An arginine on a helix of the target, a DinB family protein, marks this binding site: a binder tryptophan lies against it while an aspartate pairs with its charge. The binder is a 77-residue minibinder that meets the target mainly through two helices.

Target sequence: MEPDPNLGREDVLTMLGASPERVRDYVLGLDENRLDYRHGPAFPTLKEVVVHVCDAGTAADAALRHACLDGATEVAARAALETTAEPDVSVAADARLEDLSRVRRRTVDLLRGLTDQQWGQRFTDDLLGEIDILDFCRLIAAHEMGHLSQVRNLIALLPEP

Starting binder: MNWKLIKLNWKLSDMVVEIIDKVDDEERKKFRELLEELIDIFNDAMENPDEDDDEVYEEYKELFEEFEELYEKVKDR

Folding the sequences together gives this model.
Amino acid sequence: MEPDPNLGREDVLTMLGASPERVRDYVLGLDENRLDYRHGPAFPTLKEVVVHVCDAGTAADAALRHACLDGATEVAARAALETTAEPDVSVAADARLEDLSRVRRRTVDLLRGLTDQQWGQRFTDDLLGEIDILDFCRLIAAHEMGHLSQVRNLIALLPEP
Amino acid sequence: MNWKLIKLNWKLSDMVVEIIDKVDDEERKKFRELLEELIDIFNDAMENPDEDDDEVYEEYKELFEEFEELYEKVKDR
């Protein structure tokens, strides 16, 4: 997974700050039957994807804080994004997205407070190798963009009302 | 996850939204079959990021080009 070299600090902050609301906007009007609809056995439901995005975003905040505030030189950045835990679909998607919104506001506040040196501070991930804070933020944005596009495509497969 | 693949999937989702109401009944079957295959490949790639990104991208791109042909056929309706 490679960072996007065209995303600067302000681009990333804008994308990360907007991401929870963008997800919410796509799913807000859908009832539980549509959120839980499974098109086929190998397909995720919309709710599973949304909960995964929220779980990954929350884990990514923790990983960023570990790198930025604890000064860690080894950070499980990839593991935060690629959590294999089953999404907890018993929680309402709206409630989980509200939790992510709160966490993401803290994430953006943390990042806006970083010095130039901190933005370029490097750490090692077992699978990604050595990356800096900006690179990690680019990966978070890309991961959320990928899942948002997945949400859009799954909506296209929903049965007619 | 392959940055190129994510960009391509985003382009797919734009095309999907644009033409979903423009396809006829026969075209809708092909639309859904291609979309199902593309979603399956993309979902697997998101879950297995260690796989050869070039092989996954080329597999996806082949089906994407078929979808693009359908898109070009119907987009101006």

All structures and binding outcomes here are computed, not measured. Each round makes a substitution in the template, the best binder so far.

Problem. What does R32D, a charge reversal in the binder's second helix, do?

Solution. Predicted binding is far weaker. Arg32 only grazes target His39, Ala156 and Leu157, and aspartate holds no lasting contact. So little is lost that the new negative charge may be responsible.

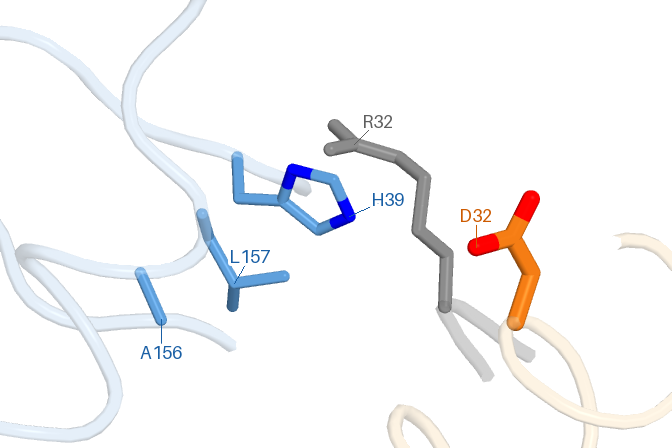
R32D beside target His39, Ala156 and Leu157, with the old side chain gray, the new one orange and target residues blue. Each close-up shows one of several predicted models, with close polar atoms joined by dashes; some don't hold up in repeat predictions, and the text doesn't count them.

Problem. How does F42L, in the same helix, fare?

Solution. The modelled interaction gets much weaker. Phe42 covers target Gly146, where the absence of a side chain plausibly leaves room for a broad ring. The leucine variant cannot be placed reliably, so its contacts are unknown.

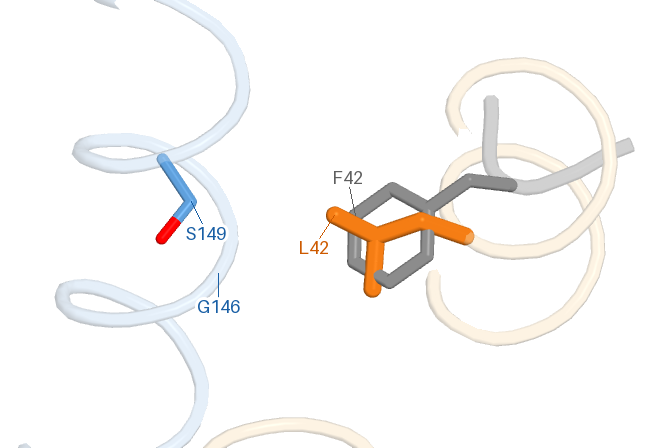
F42L with target Gly146 and Ser149.

Problem. What follows from I20K in the first helix?

Solution. Predicted binding is stronger, and I20K enters the template. Isoleucine rests on target Ala156, whereas lysine finds no stable partner. Binder Trp10 gains a backbone hydrogen bond with target Arg152, but the local contacts do not explain the improvement.

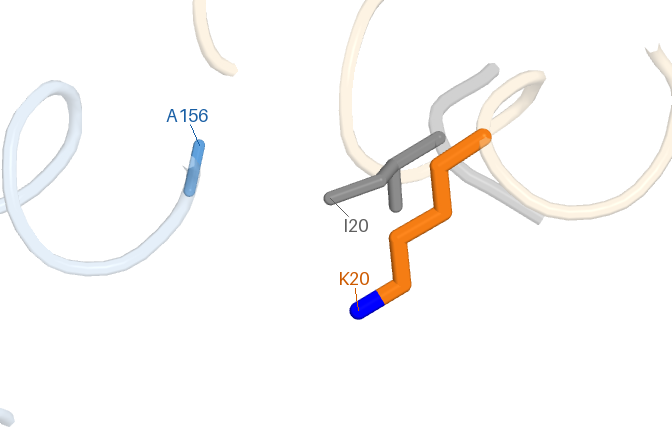
I20K near target Ala156.

Problem. M46H puts a polar ring in the second helix. What happens?

Solution. The result is far weaker predicted binding. Methionine lies across target Gly146 and His147; histidine keeps the latter but trades the glycine for target His143. A flexible, nonpolar chain probably fits this surface better.

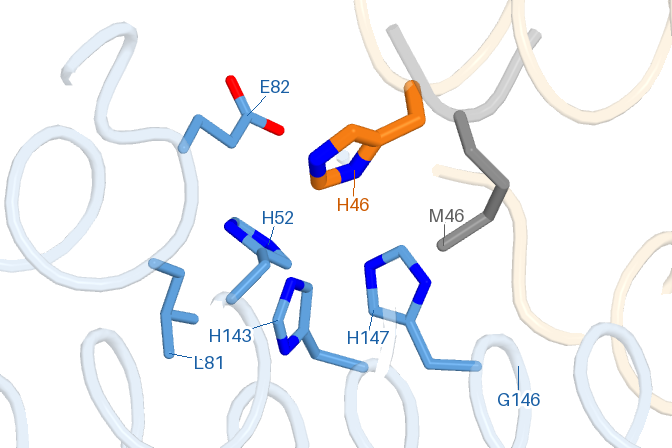
M46H with target residues including His143, Gly146 and His147.

Problem. What comes of lengthening a first-helix amide with N9Q?

Solution. The modelled interaction weakens sharply. Asn9 hydrogen-bonds to target Ser149 and Asn153, while glutamine merely leans on that serine. The extra carbon seems to carry the amide out of bonding position.

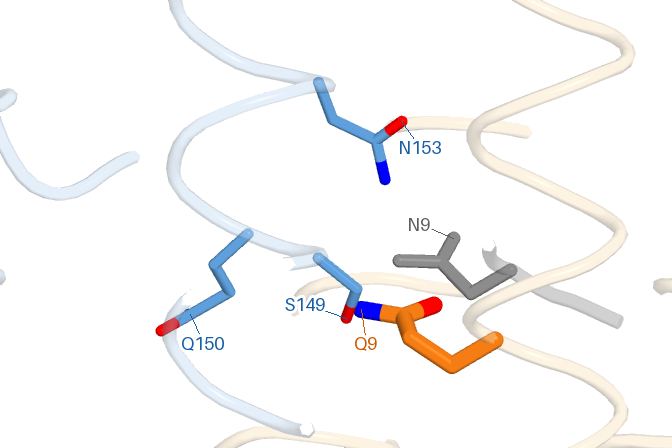
N9Q facing target Ser149, Gln150 and Asn153.

Problem. E36Q neutralizes an acid in the second helix. With what effect?

Solution. Binding is predicted to be much weaker. Glu36 touches and hydrogen-bonds to target His39; glutamine instead settles against target Phe43. Losing either the charge or the histidine contact could account for this.

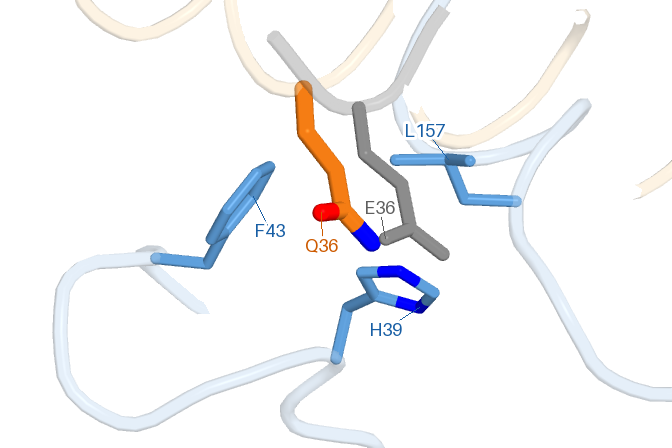
E36Q with target His39, Phe43 and Leu157.

Problem. And the shorter amide, E36N?

Solution. Predicted binding is about the same, so Glu36 stays. Asparagine, also neutral, keeps the hydrogen bond to target His39. This suggests that placing a polar group at the histidine matters more than charge.

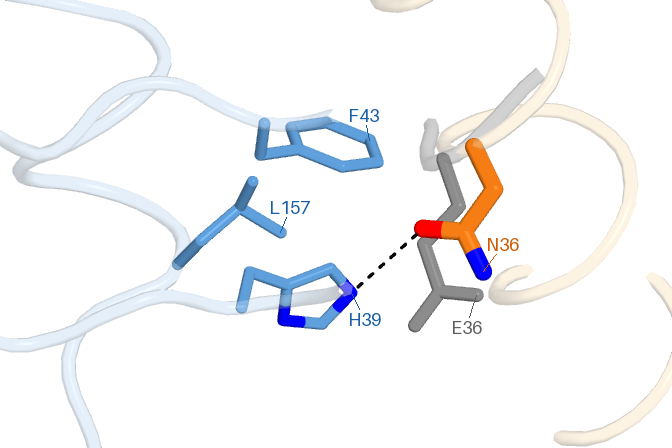
E36N with target His39, Phe43 and Leu157.

Problem. How does the second helix take an added acid, N43E?

Solution. The modelled interaction holds level, and the template keeps Asn43. Both side chains hydrogen-bond to target Gln150, whose amide can partner either an acid or another amide. Glutamate also presses against that residue and target Pro44, without evident benefit.

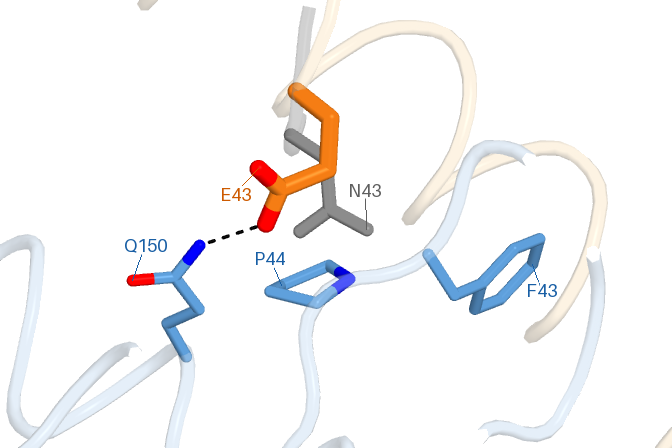
N43E beside target Phe43, Pro44 and Gln150.

Problem. What does P49Y do in the loop after the second helix?

Solution. It leaves predicted binding essentially unchanged and is not retained. Proline touches target Arg78 and Glu82. Tyrosine reaches target Met1, Glu82 and His143, hydrogen-bonding to the histidine's backbone. These gains may only offset leaving the arginine and giving up proline's rigidity.

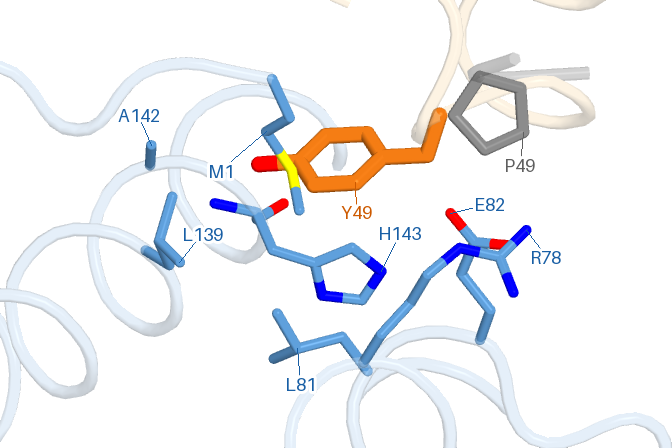
P49Y with target residues including Met1, Arg78, Glu82 and His143.

Problem. L12I moves a side-chain branch in the first helix. What results?

Solution. Predicted binding hardly moves. Leucine and isoleucine both just brush target Asn153, so the branch probably has little surface to fit against.

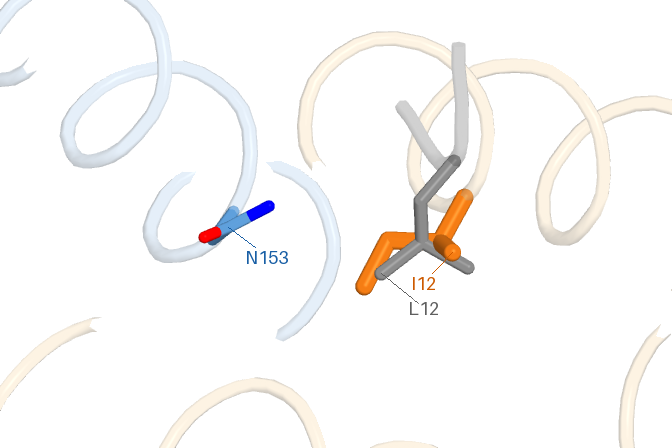
L12I near target Asn153.

Problem. What about an unbranched chain there, L12M?

Solution. The modelled interaction is again about as strong, and Leu12 remains. Methionine skims target Asn153 as leucine does, consistent with a peripheral position that accepts several nonpolar shapes.

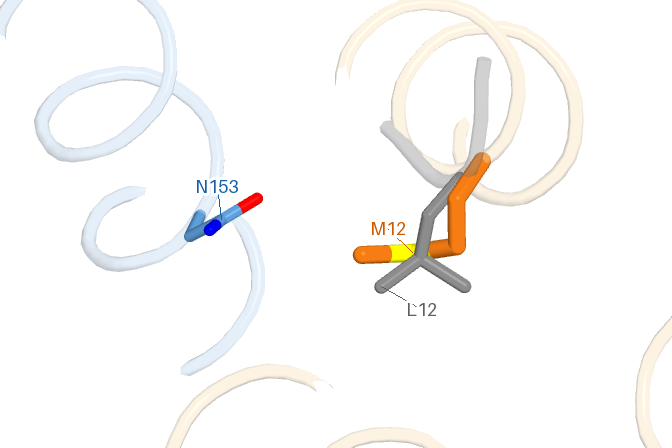
L12M near target Asn153.

Problem. How does R32N, a neutral substitution in the second helix, compare?

Solution. There is no real change in predicted binding, and Arg32 stays. Neither residue has a persistent target contact here. The aspartate result therefore more likely reflects added negative charge than lost arginine, although the templates differ. Binder Glu36 also loses its hydrogen bond to target His39, so that bond alone cannot explain E36Q.

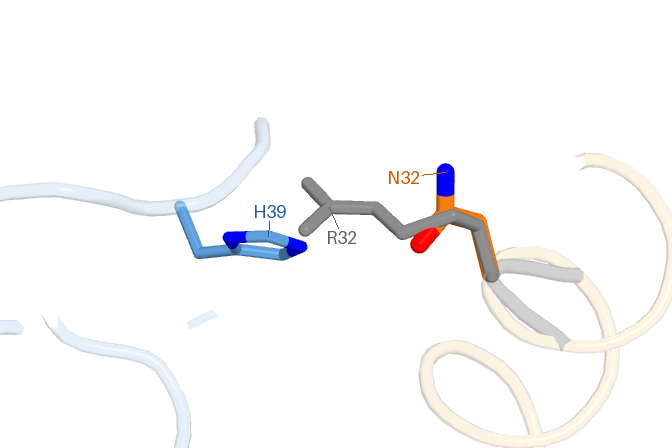
R32N near target His39, with the old binder superimposed on the new pose.

Problem. What is the effect of I39M in the second helix?

Solution. The modelled interaction gets stronger, and I39M joins I20K in the template. Methionine preserves isoleucine's contacts with target Phe43, Asn153 and Leu157 and extends to target Leu154. Its longer, flexible chain appears to fill this largely hydrophobic patch more fully. Nearby, binder Leu35 comes against target Asn153, while binder Asn9 and Ser13 lose their hydrogen bonds to it.

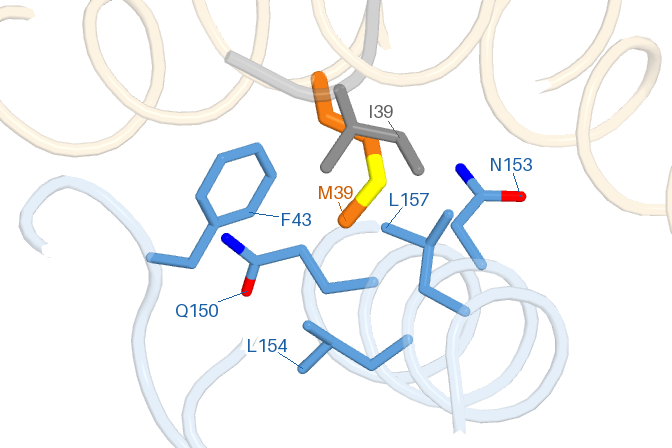
I39M among target Phe43, Gln150, Asn153, Leu154 and Leu157.

Problem. S13Q enlarges a polar residue in the first helix. How does it fare?

Solution. Predicted binding is far weaker. Serine nestles against target Ser149 and Arg152, with a backbone hydrogen bond to the arginine. Glutamine still touches that arginine but bonds to target Asn153, and binder Asn9 switches its hydrogen bond from target Ser149 to the same asparagine. The added bulk probably disturbs a close polar fit.

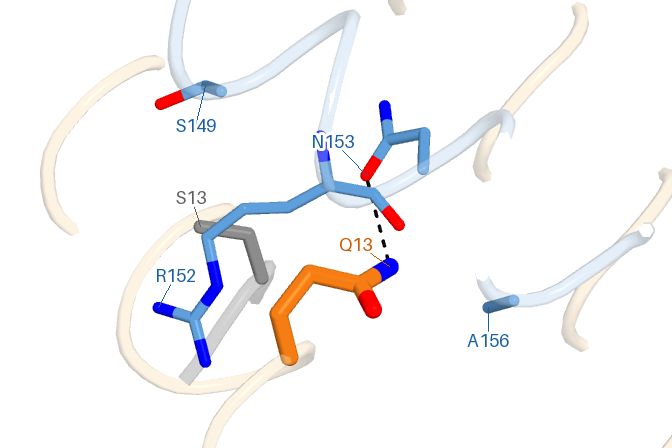
S13Q with target Ser149, Arg152, Asn153 and Ala156.

Problem. What happens when K20M removes a charge from the first helix?

Solution. Modelled binding stays much the same, and Lys20 is kept. In this template lysine rests on target Ala156, which methionine scarcely reaches. Charge thus seems dispensable, and the earlier gain may come from replacing isoleucine with an unbranched residue better suited to a helix.

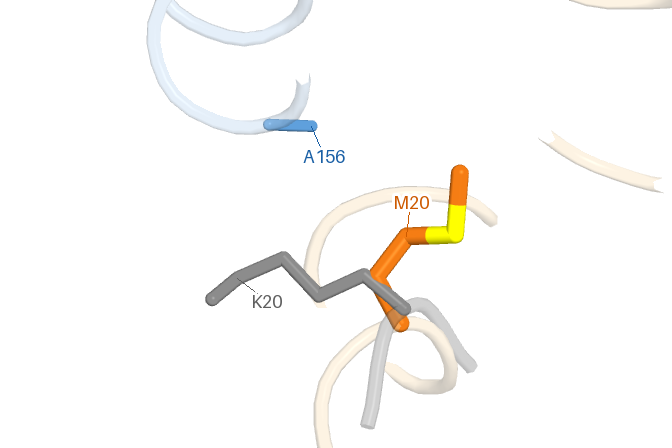
K20M near target Ala156.

Problem. What does W10P do in the first helix?

Solution. The modelled interaction becomes much weaker. Tryptophan spans target Met145, Leu148, Ser149 and Arg152, whereas proline reaches only the methionine, and binder Asn9 loses its hydrogen bond to target Ser149. Proline also lacks the backbone NH that a helix uses, so lost surface and helix distortion may both contribute.

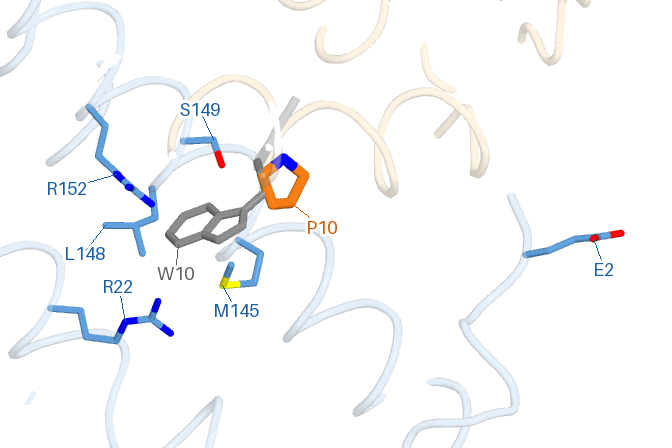
W10P with target residues including Met145, Leu148, Ser149 and Arg152.

The best design carries I20K and I39M. Its interface is confidently modelled, and its predicted binding is far stronger than the starting binder's.

Final binder: MNWKLIKLNWKLSDMVVEIKDKVDDEERKKFRELLEELMDIFNDAMENPDEDDDEVYEEYKELFEEFEELYEKVKDR

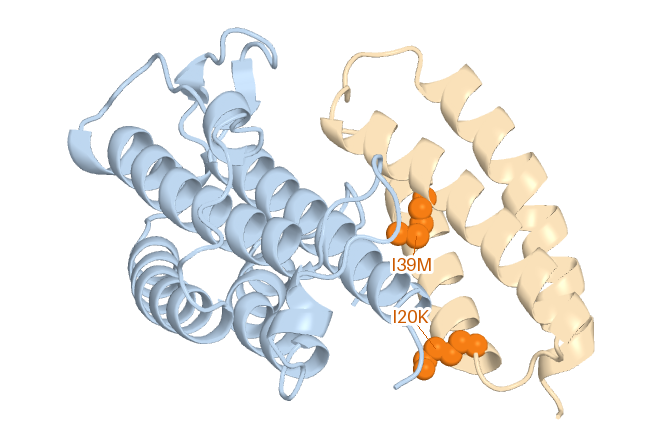
The final complex, with the target pale blue, the binder pale orange and the I20K and I39M side chains as orange spheres.

Against this target, the predictions favor large nonpolar side chains along the helix bearing Arg152: binder Trp10 over target Met145 and Leu148, binder Phe42 and Met46 over target Gly146, and binder Met39 reaching toward target Leu154. They favor compact polar residues, binder Asn9 and Ser13, beside target Ser149. On the binder, glutamate or asparagine serves at both 36 and 43, facing target His39 and Gln150 respectively, and a long unbranched chain suits 20. Binder Asp14 and Asp50 form salt bridges with target Arg152 and Arg78, though no round tests them.

Binder positions 12 and 49 tolerate the substitutions tried. The predictions disfavor glutamine at binder positions 9, 13 and 36, proline at 10, aspartate at 32, leucine at 42 and histidine at 46.